# Fitting a minibinder to a putative pre-16S rRNA nuclease

The site on this putative pre-16S rRNA nuclease from Bacillota mixed oily side chains with charged ones and exposed backbone. A binder had to cover leucines and valines, spread over helices and a loop, without stranding the polar groups among them. Nothing here was synthesized or tested, so structures and outcomes alike are computed.

Target sequence: MRVLGIDYGDARIGIALSDPLWLTAQTYEVIERKKVDDPIARIAEIISANDVGLLVVGLPVHMNGSLGERVEQTKAFAQELERVTGLPIAWIDERLSTVSAEKLLIQSDVRRDKRKKVVDKVAAALILQTYLESKGRTQHDG

Starting binder: GDDDDDDEDERAEFIFLMYQVARLLRRFRRGGIHAFARSMSRTEREELREILTDFYNQLVRNSDIRLNASERRELRILAEAIQRLLKELQ

Predicted starting complex, target first:
């Protein structure tokens, strides 16, 4: 059973997939919403093809902890996805994972415009990796 | 895209890959890979071996990525650590 990570956005939806051991997260697909009429149907196809049993969705809270319109849009999307797929939703606060990736790229002298592109590409994997580390088999096995 | 943009995109993605491998390897330090794998089925141990092999191959296949001296040292450390883990799984 694999876990699927989701980074919701107005233009694009990032998808990441775990291995069956819940060790790593890798970017799987970026759904371009202008090219895909039904993003939820596409995600359901990915779920079926990859034996997914849990969905992890990033919660885009503002840096000060406030909730914005983006959060409400993300919740509405996740609720519809849960309804269609029957799979449970786990939430991950995006603030910490995005900051960590940005900091790494700054330390490696990556330009600001390139940092944004890379972070956008890997955001779903960051969200999913954070979840896997909080719930991983190694934590339970001690 | 342009060669310069593509090279910088690939470099940034490779640095992120090294970060992910480092996060993975930290999960094995506290008990070693034998302790981690002892409770695994045969199928799960094979999956673990495949995960480690795939990361190793990703790290070594991209030898033309431009890295500074510190990044090259980290790359060697990560690749060697994976090789050690794979030997311990044999």
């Amino acid at each position: 059973m694999r876990v699927l990570g989701i980074d919701y956005g107005d233009a694009r939806i990032g998808i990441a997939l775990s291995d069956p051991l819940w060790l790593t997260a890798q970017t799987y697909e970026v759904i371009e919403r202008k090219k895909v009429d039904d993003p939820i149907a596409r995600i359901a196809e990915i779920i079926s093809a990859n034996d997914v049993g849990l969905l992890v969705v990033g919660l885009p809270v503002h840096m000060n902890g406030s909730l914005g319109e983006r959060v409400e849009q993300t919740k509405a999307f996740a609720q519809e996805l849960e309804r269609v797929t029957g799979l449970p939703i786990a939430w991950i606060d995006e603030r910490l994972s995005t900051v960590s990736a940005e900091k790494l790229l700054i330390q490696s002298d990556v330009r600001r415009d390139k940092r944004k592109k890379v972070v956008d590409k890997v955001a779903a994997a960051l969200i999913l990796q954070t979840y896997l580390e909080s719930k991983g088999r190694t934590q339970h096995d001690g | 895209g342009d060669d310069d943009d593509d090279d910088e995109d690939e470099r940034a993605e490779f640095i992120f890959l090294m970060y992910q491998v480092a996060r993975l390897l930290r999960r094995f330090r506290r008990g070693g890979i034998h302790a981690f794998a002892r409770s695994m089925s045969r199928t799960e141990r094979e999956e673990l071996r495949e995960i480690l092999t795939d990361f190793y191959n990703q790290l070594v296949r991209n030898s033309d990525i431009r890295l500074n001296a510190s990044e090259r040292r980290e790359l060697r450390i990560l690749a060697e650590a994976i090789q050690r883990l794979l030997k311990e799984l044999q």

The 90-residue binder laid helix 1 along the site, with its acidic end near the target's K114 and K121 and its middle against V122 and L126. Binder helices 2 and 3 met the target's loop around L21 and L23. In each round, a script mutated the best design so far, called the reference. Residues are numbered along each chain, and mutations are always the binder's.

## 1. D5E/Q20E

The D5E/Q20E variant was predicted to bind more weakly than the reference, the starting design. Binder E5 kept the salt bridge to the target's K114, though with less packing. Binder Q20 had hydrogen-bonded to the backbone of the target's A25, whereas E20 only grazed A25 and Q129. Glutamate lacks the amide's hydrogen-bond donor, a plausible reason for the decline. Neither mutation was kept.

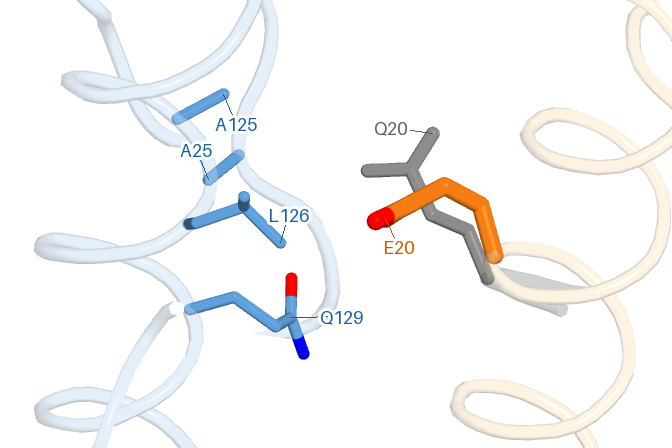
Q20E near the target's A25, A125, L126 and Q129, with the old side chain gray, the new one orange and target residues blue. In every panel, a dashed line is a polar contact in that particular model; the discussion ignores those that don't recur across predictions.

## 2. E44Q/E71D

E44Q/E71D came out as roughly affinity-preserving in the prediction. On helix 3, binder Q44 still lay against the target's L21 but gave up the salt bridge to R137. On helix 4, the shorter D71 retained the hydrogen bond to the target's S108. Either the bridge was worth little, or new bonds from helix 1 to the target's D109 and R111 backbone compensated. The reference stood.

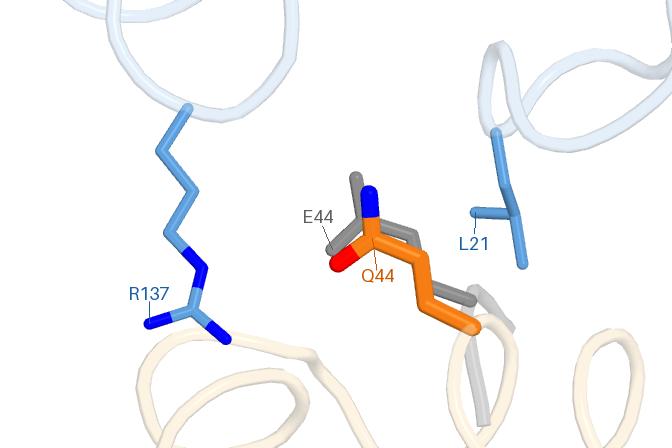
E44Q beside the target's L21 and R137.

## 3. I15V/R27K

Against the reference, I15V/R27K was modelled to bind about equally well and was not adopted. Binder V15 reached the target's L104 and S108 just as isoleucine had. Binder K27 stayed against the target's L23 but lost arginine's hydrogen bond to its backbone, while binder F55 and Q58 picked up the target's Q26. That backbone bond appeared replaceable.

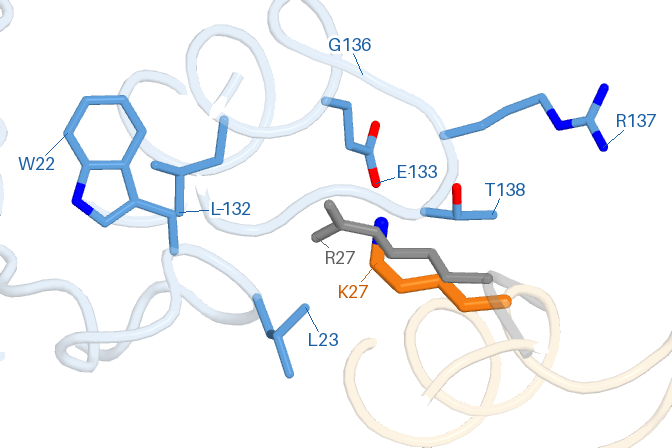
R27K among the target's W22, L23, E133 and R137.

## 4. R27Y/I51N

Introducing R27Y/I51N loosened predicted binding, and the pair was dropped. Binder Y27 rested against the target's L23 and R137 without the backbone bond. On helix 3, I51 had covered the target's D19 and L21, but N51 made only glancing contacts. Since lysine had also lost the bond at 27 without evident cost, the missing hydrophobic cover at 51 was the likelier cause.

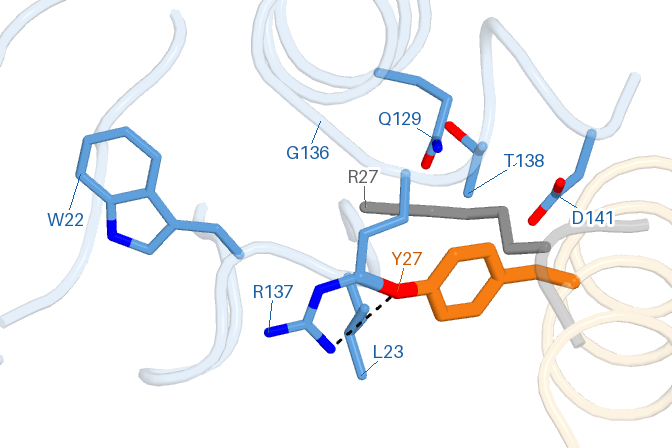
R27Y with the target's W22, L23, R137 and T138.

## 5. S39A/E47N

For S39A/E47N, computed binding was essentially flat. Binder position 39, in a loop, had no lasting target contact as either residue. The shorter N47 on helix 3 kept the target's L21 but let go of P20, suggesting that this position needed neither its charge nor its full reach. The reference was unchanged.

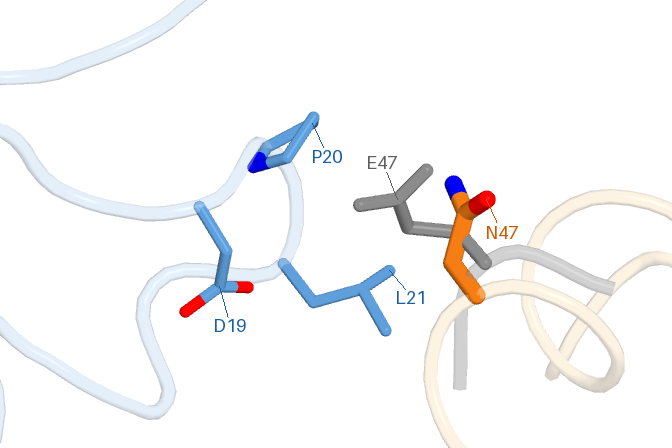
E47N beside the target's D19, P20 and L21.

## 6. E8N/F36N

The E8N/F36N variant was expected to bind the target worse, and it was discarded. Binder E8 had leaned on the target's K114, which N8 scarcely reached. On helix 2, F36 had covered the target's L23 and T138, whereas N36 made no stable contact. Binder I51 also lost the target's L21. Uncovering that leucine-rich loop seemed costly, though the lost charge near K114 could have contributed.

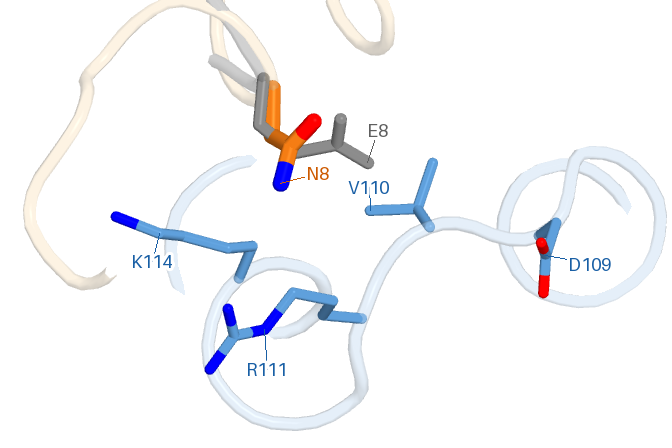
E8N near the target's D109, V110, R111 and K114.

## 7. D9Q/D54E

The D9Q/D54E variant and the reference were predicted to bind about the same, so the reference stayed. Binder Q9 exchanged aspartate's salt bridge to the target's K114 for packing against K117. Binder D54 had only brushed the target's Q26, and E54 had no persistent partner. With binder D5 also available to K114, the acid at 9 may have been redundant.

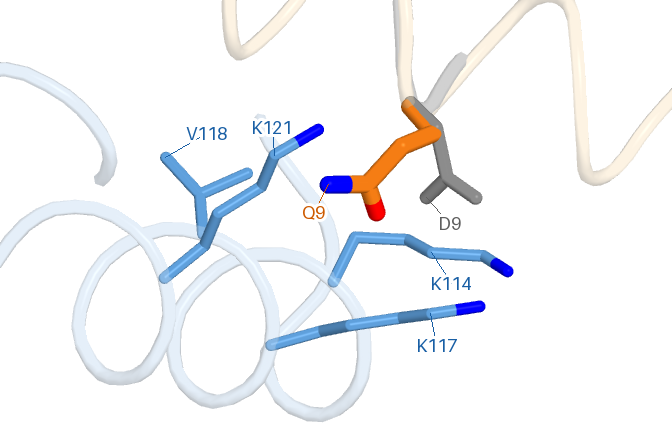
D9Q with the target's K114, K117, V118 and K121.

## 8. R27N/E47N

R27N/E47N was classed as approximately neutral for predicted affinity and was not kept. Binder N27 lost the backbone bond and nearly all contact with the target's L23, while N47 again held L21 without P20. Tolerance of so short a residue at 27 strengthened the suspicion that I51N had caused the decline in round 4.

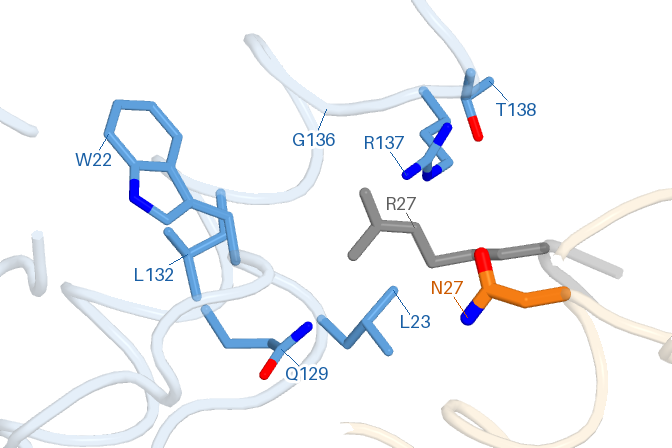
R27N near the target's W22, L23, Q129 and R137.

## 9. L17F/E47Q

Compared with the reference, L17F/E47Q was modelled to bind far better. Binder L17, on helix 1, had made no regular target contact, but the larger F17 reached Q26 on the target's strand. Nearby, binder E13 gained a hydrogen bond to the target's T27, and F16 added packing against T27 and L104. Binder Q47 kept the target's L21 and lost P20.

Asparagine had made the same contact change at 47 without apparent benefit, so I would suspect that the new ring seated helix 1 better against the strand. Removing a charge near the target's D19 might also have helped, and neither mutation was tried alone. This variant became the reference.

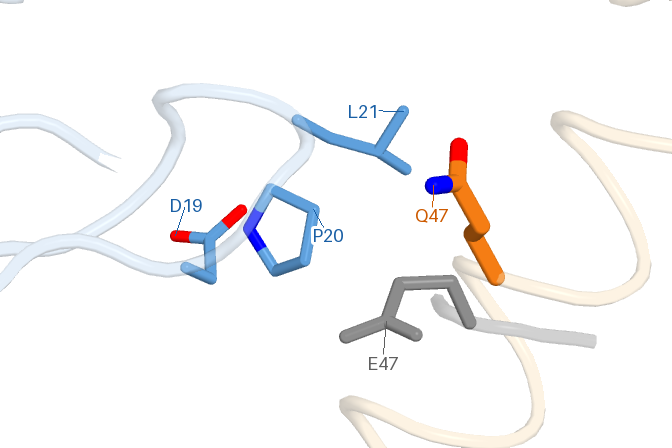
E47Q beside the target's D19, P20 and L21.

## 10. Y19R/E44L

Built into the new reference, Y19R/E44L sharply loosened predicted binding and was rejected. Binder Y19 had lain against the target's L104, and E44 against L21. The variant could not be placed reliably on the target, so its contacts offered no explanation. Either substitution reversed the local chemistry, putting a charge where a ring had been or a hydrocarbon in place of an acid.

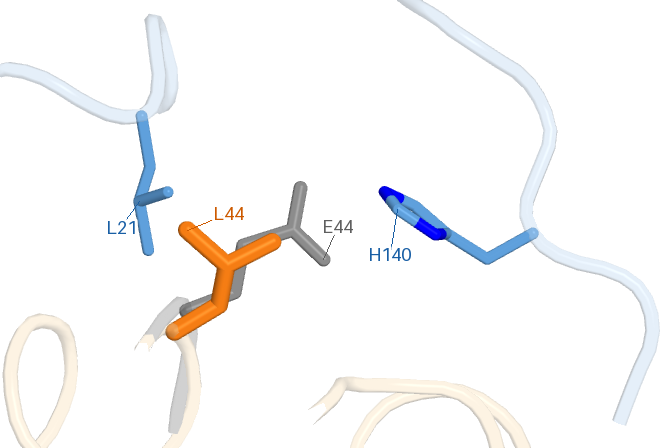
E44L near the target's L21 and H140, with the variant laid onto the earlier design's pose.

## 11. D4Y/Q20S

With D4Y/Q20S, computed binding went down, and the reference remained. Binder position 4 had no steady partner before or after. In this reference, binder Q20 rested on the target's T24 and hydrogen-bonded to Q129 and the A25 backbone. Serine, apparently too short, only skimmed T24 and A25. Together with round 1, this suggested that position 20 needed both glutamine's length and its amide.

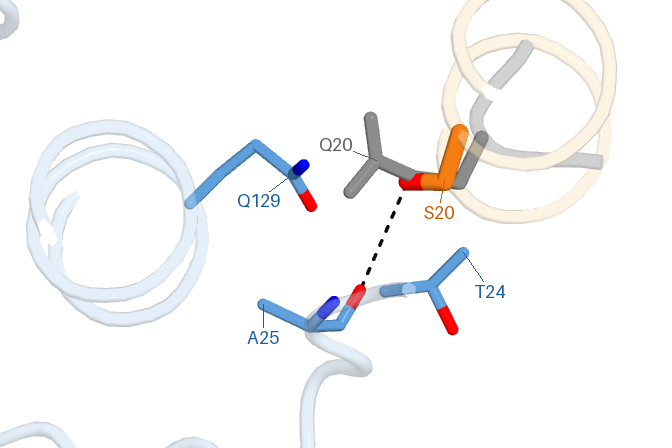
Q20S with the target's T24, A25 and Q129.

## 12. Y19R/F55Y

The Y19R/F55Y variant was expected to bind the target better, and it became the reference. Binder R19 gave up tyrosine's contact with the target's L104, while Y55 on helix 3 lay against T24 as phenylalanine had. Elsewhere, binder R27 gained a hydrogen bond to the target's R137 backbone, and A12 lost the target's V118. These changes did not clearly explain the gain. Arginine at 19 was evidently tolerable here, however, which made E44L, or the combination, the suspect in round 10.

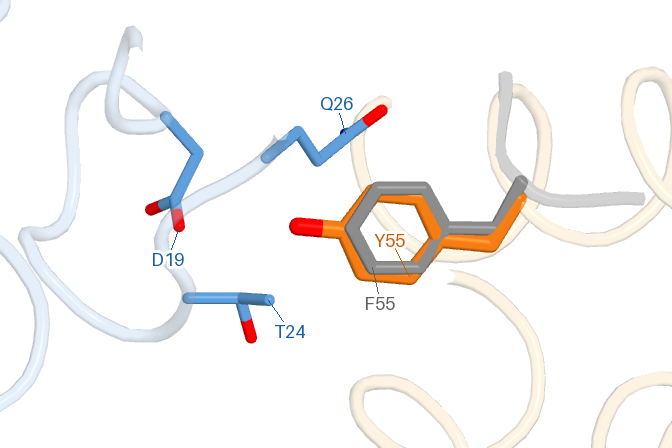
F55Y beside the target's D19, T24 and Q26.

## 13. D5E/R38G

Set beside this reference, D5E/R38G was predicted to bind much the same and was not retained. Binder D5 had rested against the target's K114, whereas E5 only brushed K114 and K116. Position 38 on helix 2 stayed out of the interface, and binder R19 picked up the target's L104. Although the background differed, tolerance of D5E pointed toward Q20E as the liability in round 1.

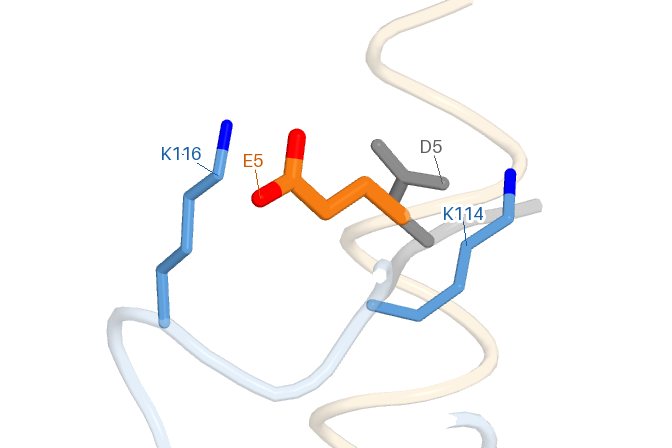
D5E near the target's K114 and K116.

## 14. D5W/A35Q

D5W/A35Q was computed to be affinity-lowering and was set aside. Binder W5 abandoned the target's K114 and only grazed K121, while position 35 on helix 2 had no stable contact either way. Binder D9 lost the target's V118, and R27 lost its bond to the target's R137, despite new contacts elsewhere. A bulky, uncharged ring probably suited this lysine-rich edge less well than either acid.

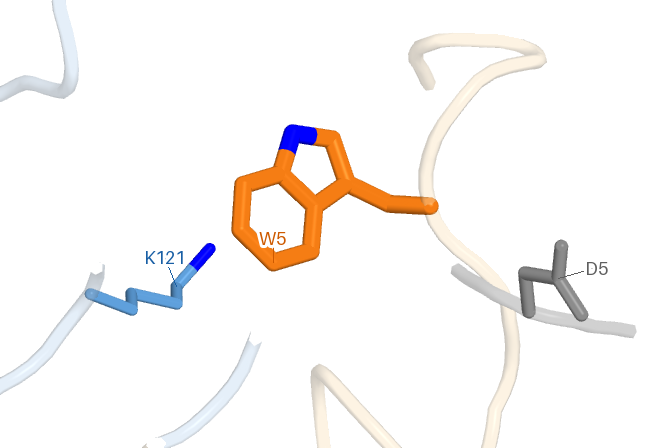
D5W near the target's K121, with the old binder laid onto the new pose.

## 15. F16L/D54E

Relative to the reference, F16L/D54E was modelled to bind worse and was dropped. Binder F16 had spanned the target's T27, V122, A125 and L126, whereas L16 reached only L104 and V122. Binder Q20 also lost its bond to the target's A25 backbone. E54 again had no lasting contact and had been tolerated in round 7, so the likely cost was leucine underfilling the hydrophobic patch.

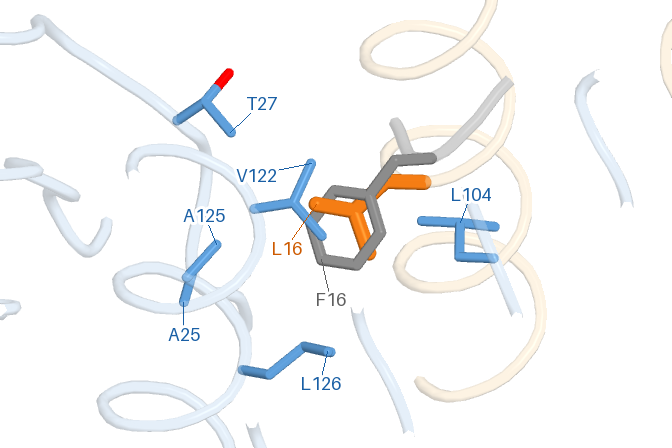
F16L among the target's T27, L104, V122, A125 and L126.

## 16. R11A/R23P

Adding R11A/R23P weakened predicted binding, and neither was carried forward. Binder R11 had only a marginal contact with the target's D109 to lose. Binder R23, however, had hydrogen-bonded to the target's L23 backbone, lain along Q129 and formed a salt bridge with E133. Proline did none of this and may also have distorted helix 1. The binder shifted, and its E13 lost the target's T27.

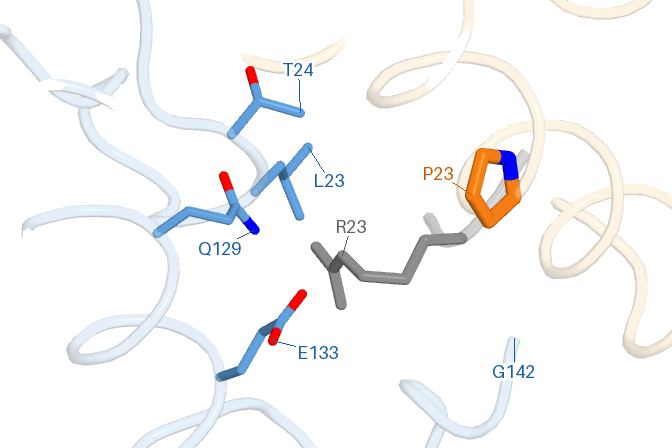
R23P with the target's L23, T24, Q129 and E133.

## 17. D9P/S39T

For D9P/S39T, predicted binding held roughly level, leaving the reference in place. Binder D9 had lain against the target's V118, while P9 only skimmed K114 and V118. In the binder's loop, T39 brushed the target's R137 as serine had. Proline was perhaps easier to accommodate here than at 23 because it sat nearer the helix's start and displaced little.

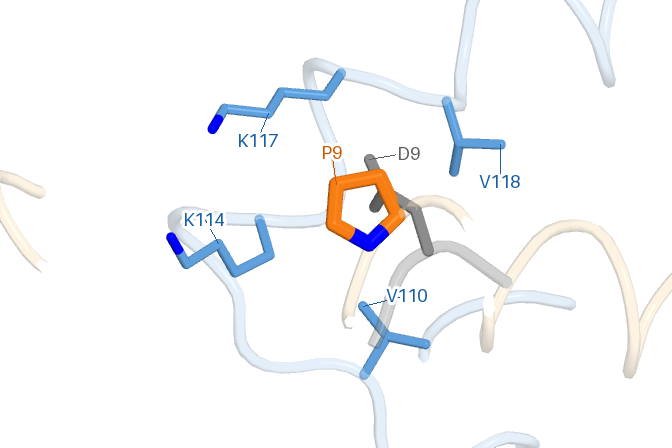
D9P near the target's V110, K114, K117 and V118.

## 18. F17D/L24E

The F17D/L24E variant was expected to bind the target far worse and was rejected. Binder F17 had covered the target's Q26, and binder L24 had met the target's L23. No trustworthy arrangement emerged for the variant, so its new contacts were unknown. Burying carboxylates where nonpolar side chains had fitted would be expensive, but the blame could not be divided between them.

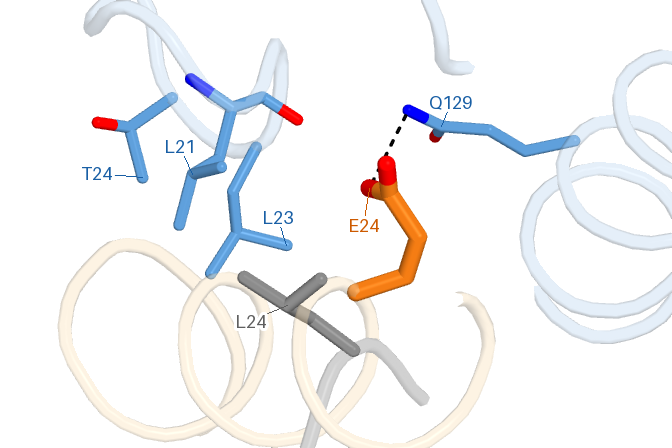
L24E near the target's L21, L23, T24 and Q129.

## The final design

The best design was the round 12 variant, carrying L17F/Y19R/E47Q/F55Y. It was predicted to bind far better than the start, with a confidently modelled interface.

Final binder: GDDDDDDEDERAEFIFFMRQVARLLRRFRRGGIHAFARSMSRTEREQLREILTDYYNQLVRNSDIRLNASERRELRILAEAIQRLLKELQ

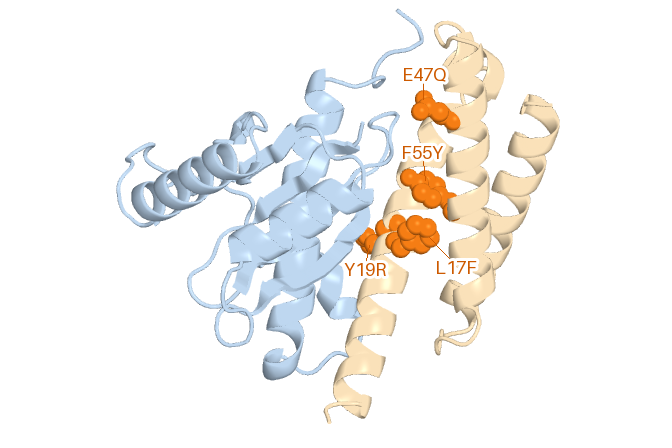
The final complex, with the target pale blue, the binder pale orange and side chains that differ from the start as orange spheres.

## What the target wants

The predictions favored a binder anchored through the middle of helix 1. That meant a large aromatic at 16 over the target's V122, A125 and L126, and probably another at 17 against Q26. Around them, binder E13 met the target's T27 and K121, Q20 supplied a long neutral amide to A25 and Q129, and R23 reached E133. The target's loop was best covered by nonpolar or aromatic side chains: binder L24 and F36 on L23, I51 on L21, and Y55 on T24.

Binder positions 9, 27, 39 and 47 were more forgiving, and 44 accepted glutamate or glutamine. The models argued against shrinking 16 or 20, placing acids at 17, 20 or 24, putting asparagine at 36 or 51, and introducing proline at 23, tryptophan at 5 or leucine at 44. Because mutations always came in pairs, these preferences for individual positions remain inferences.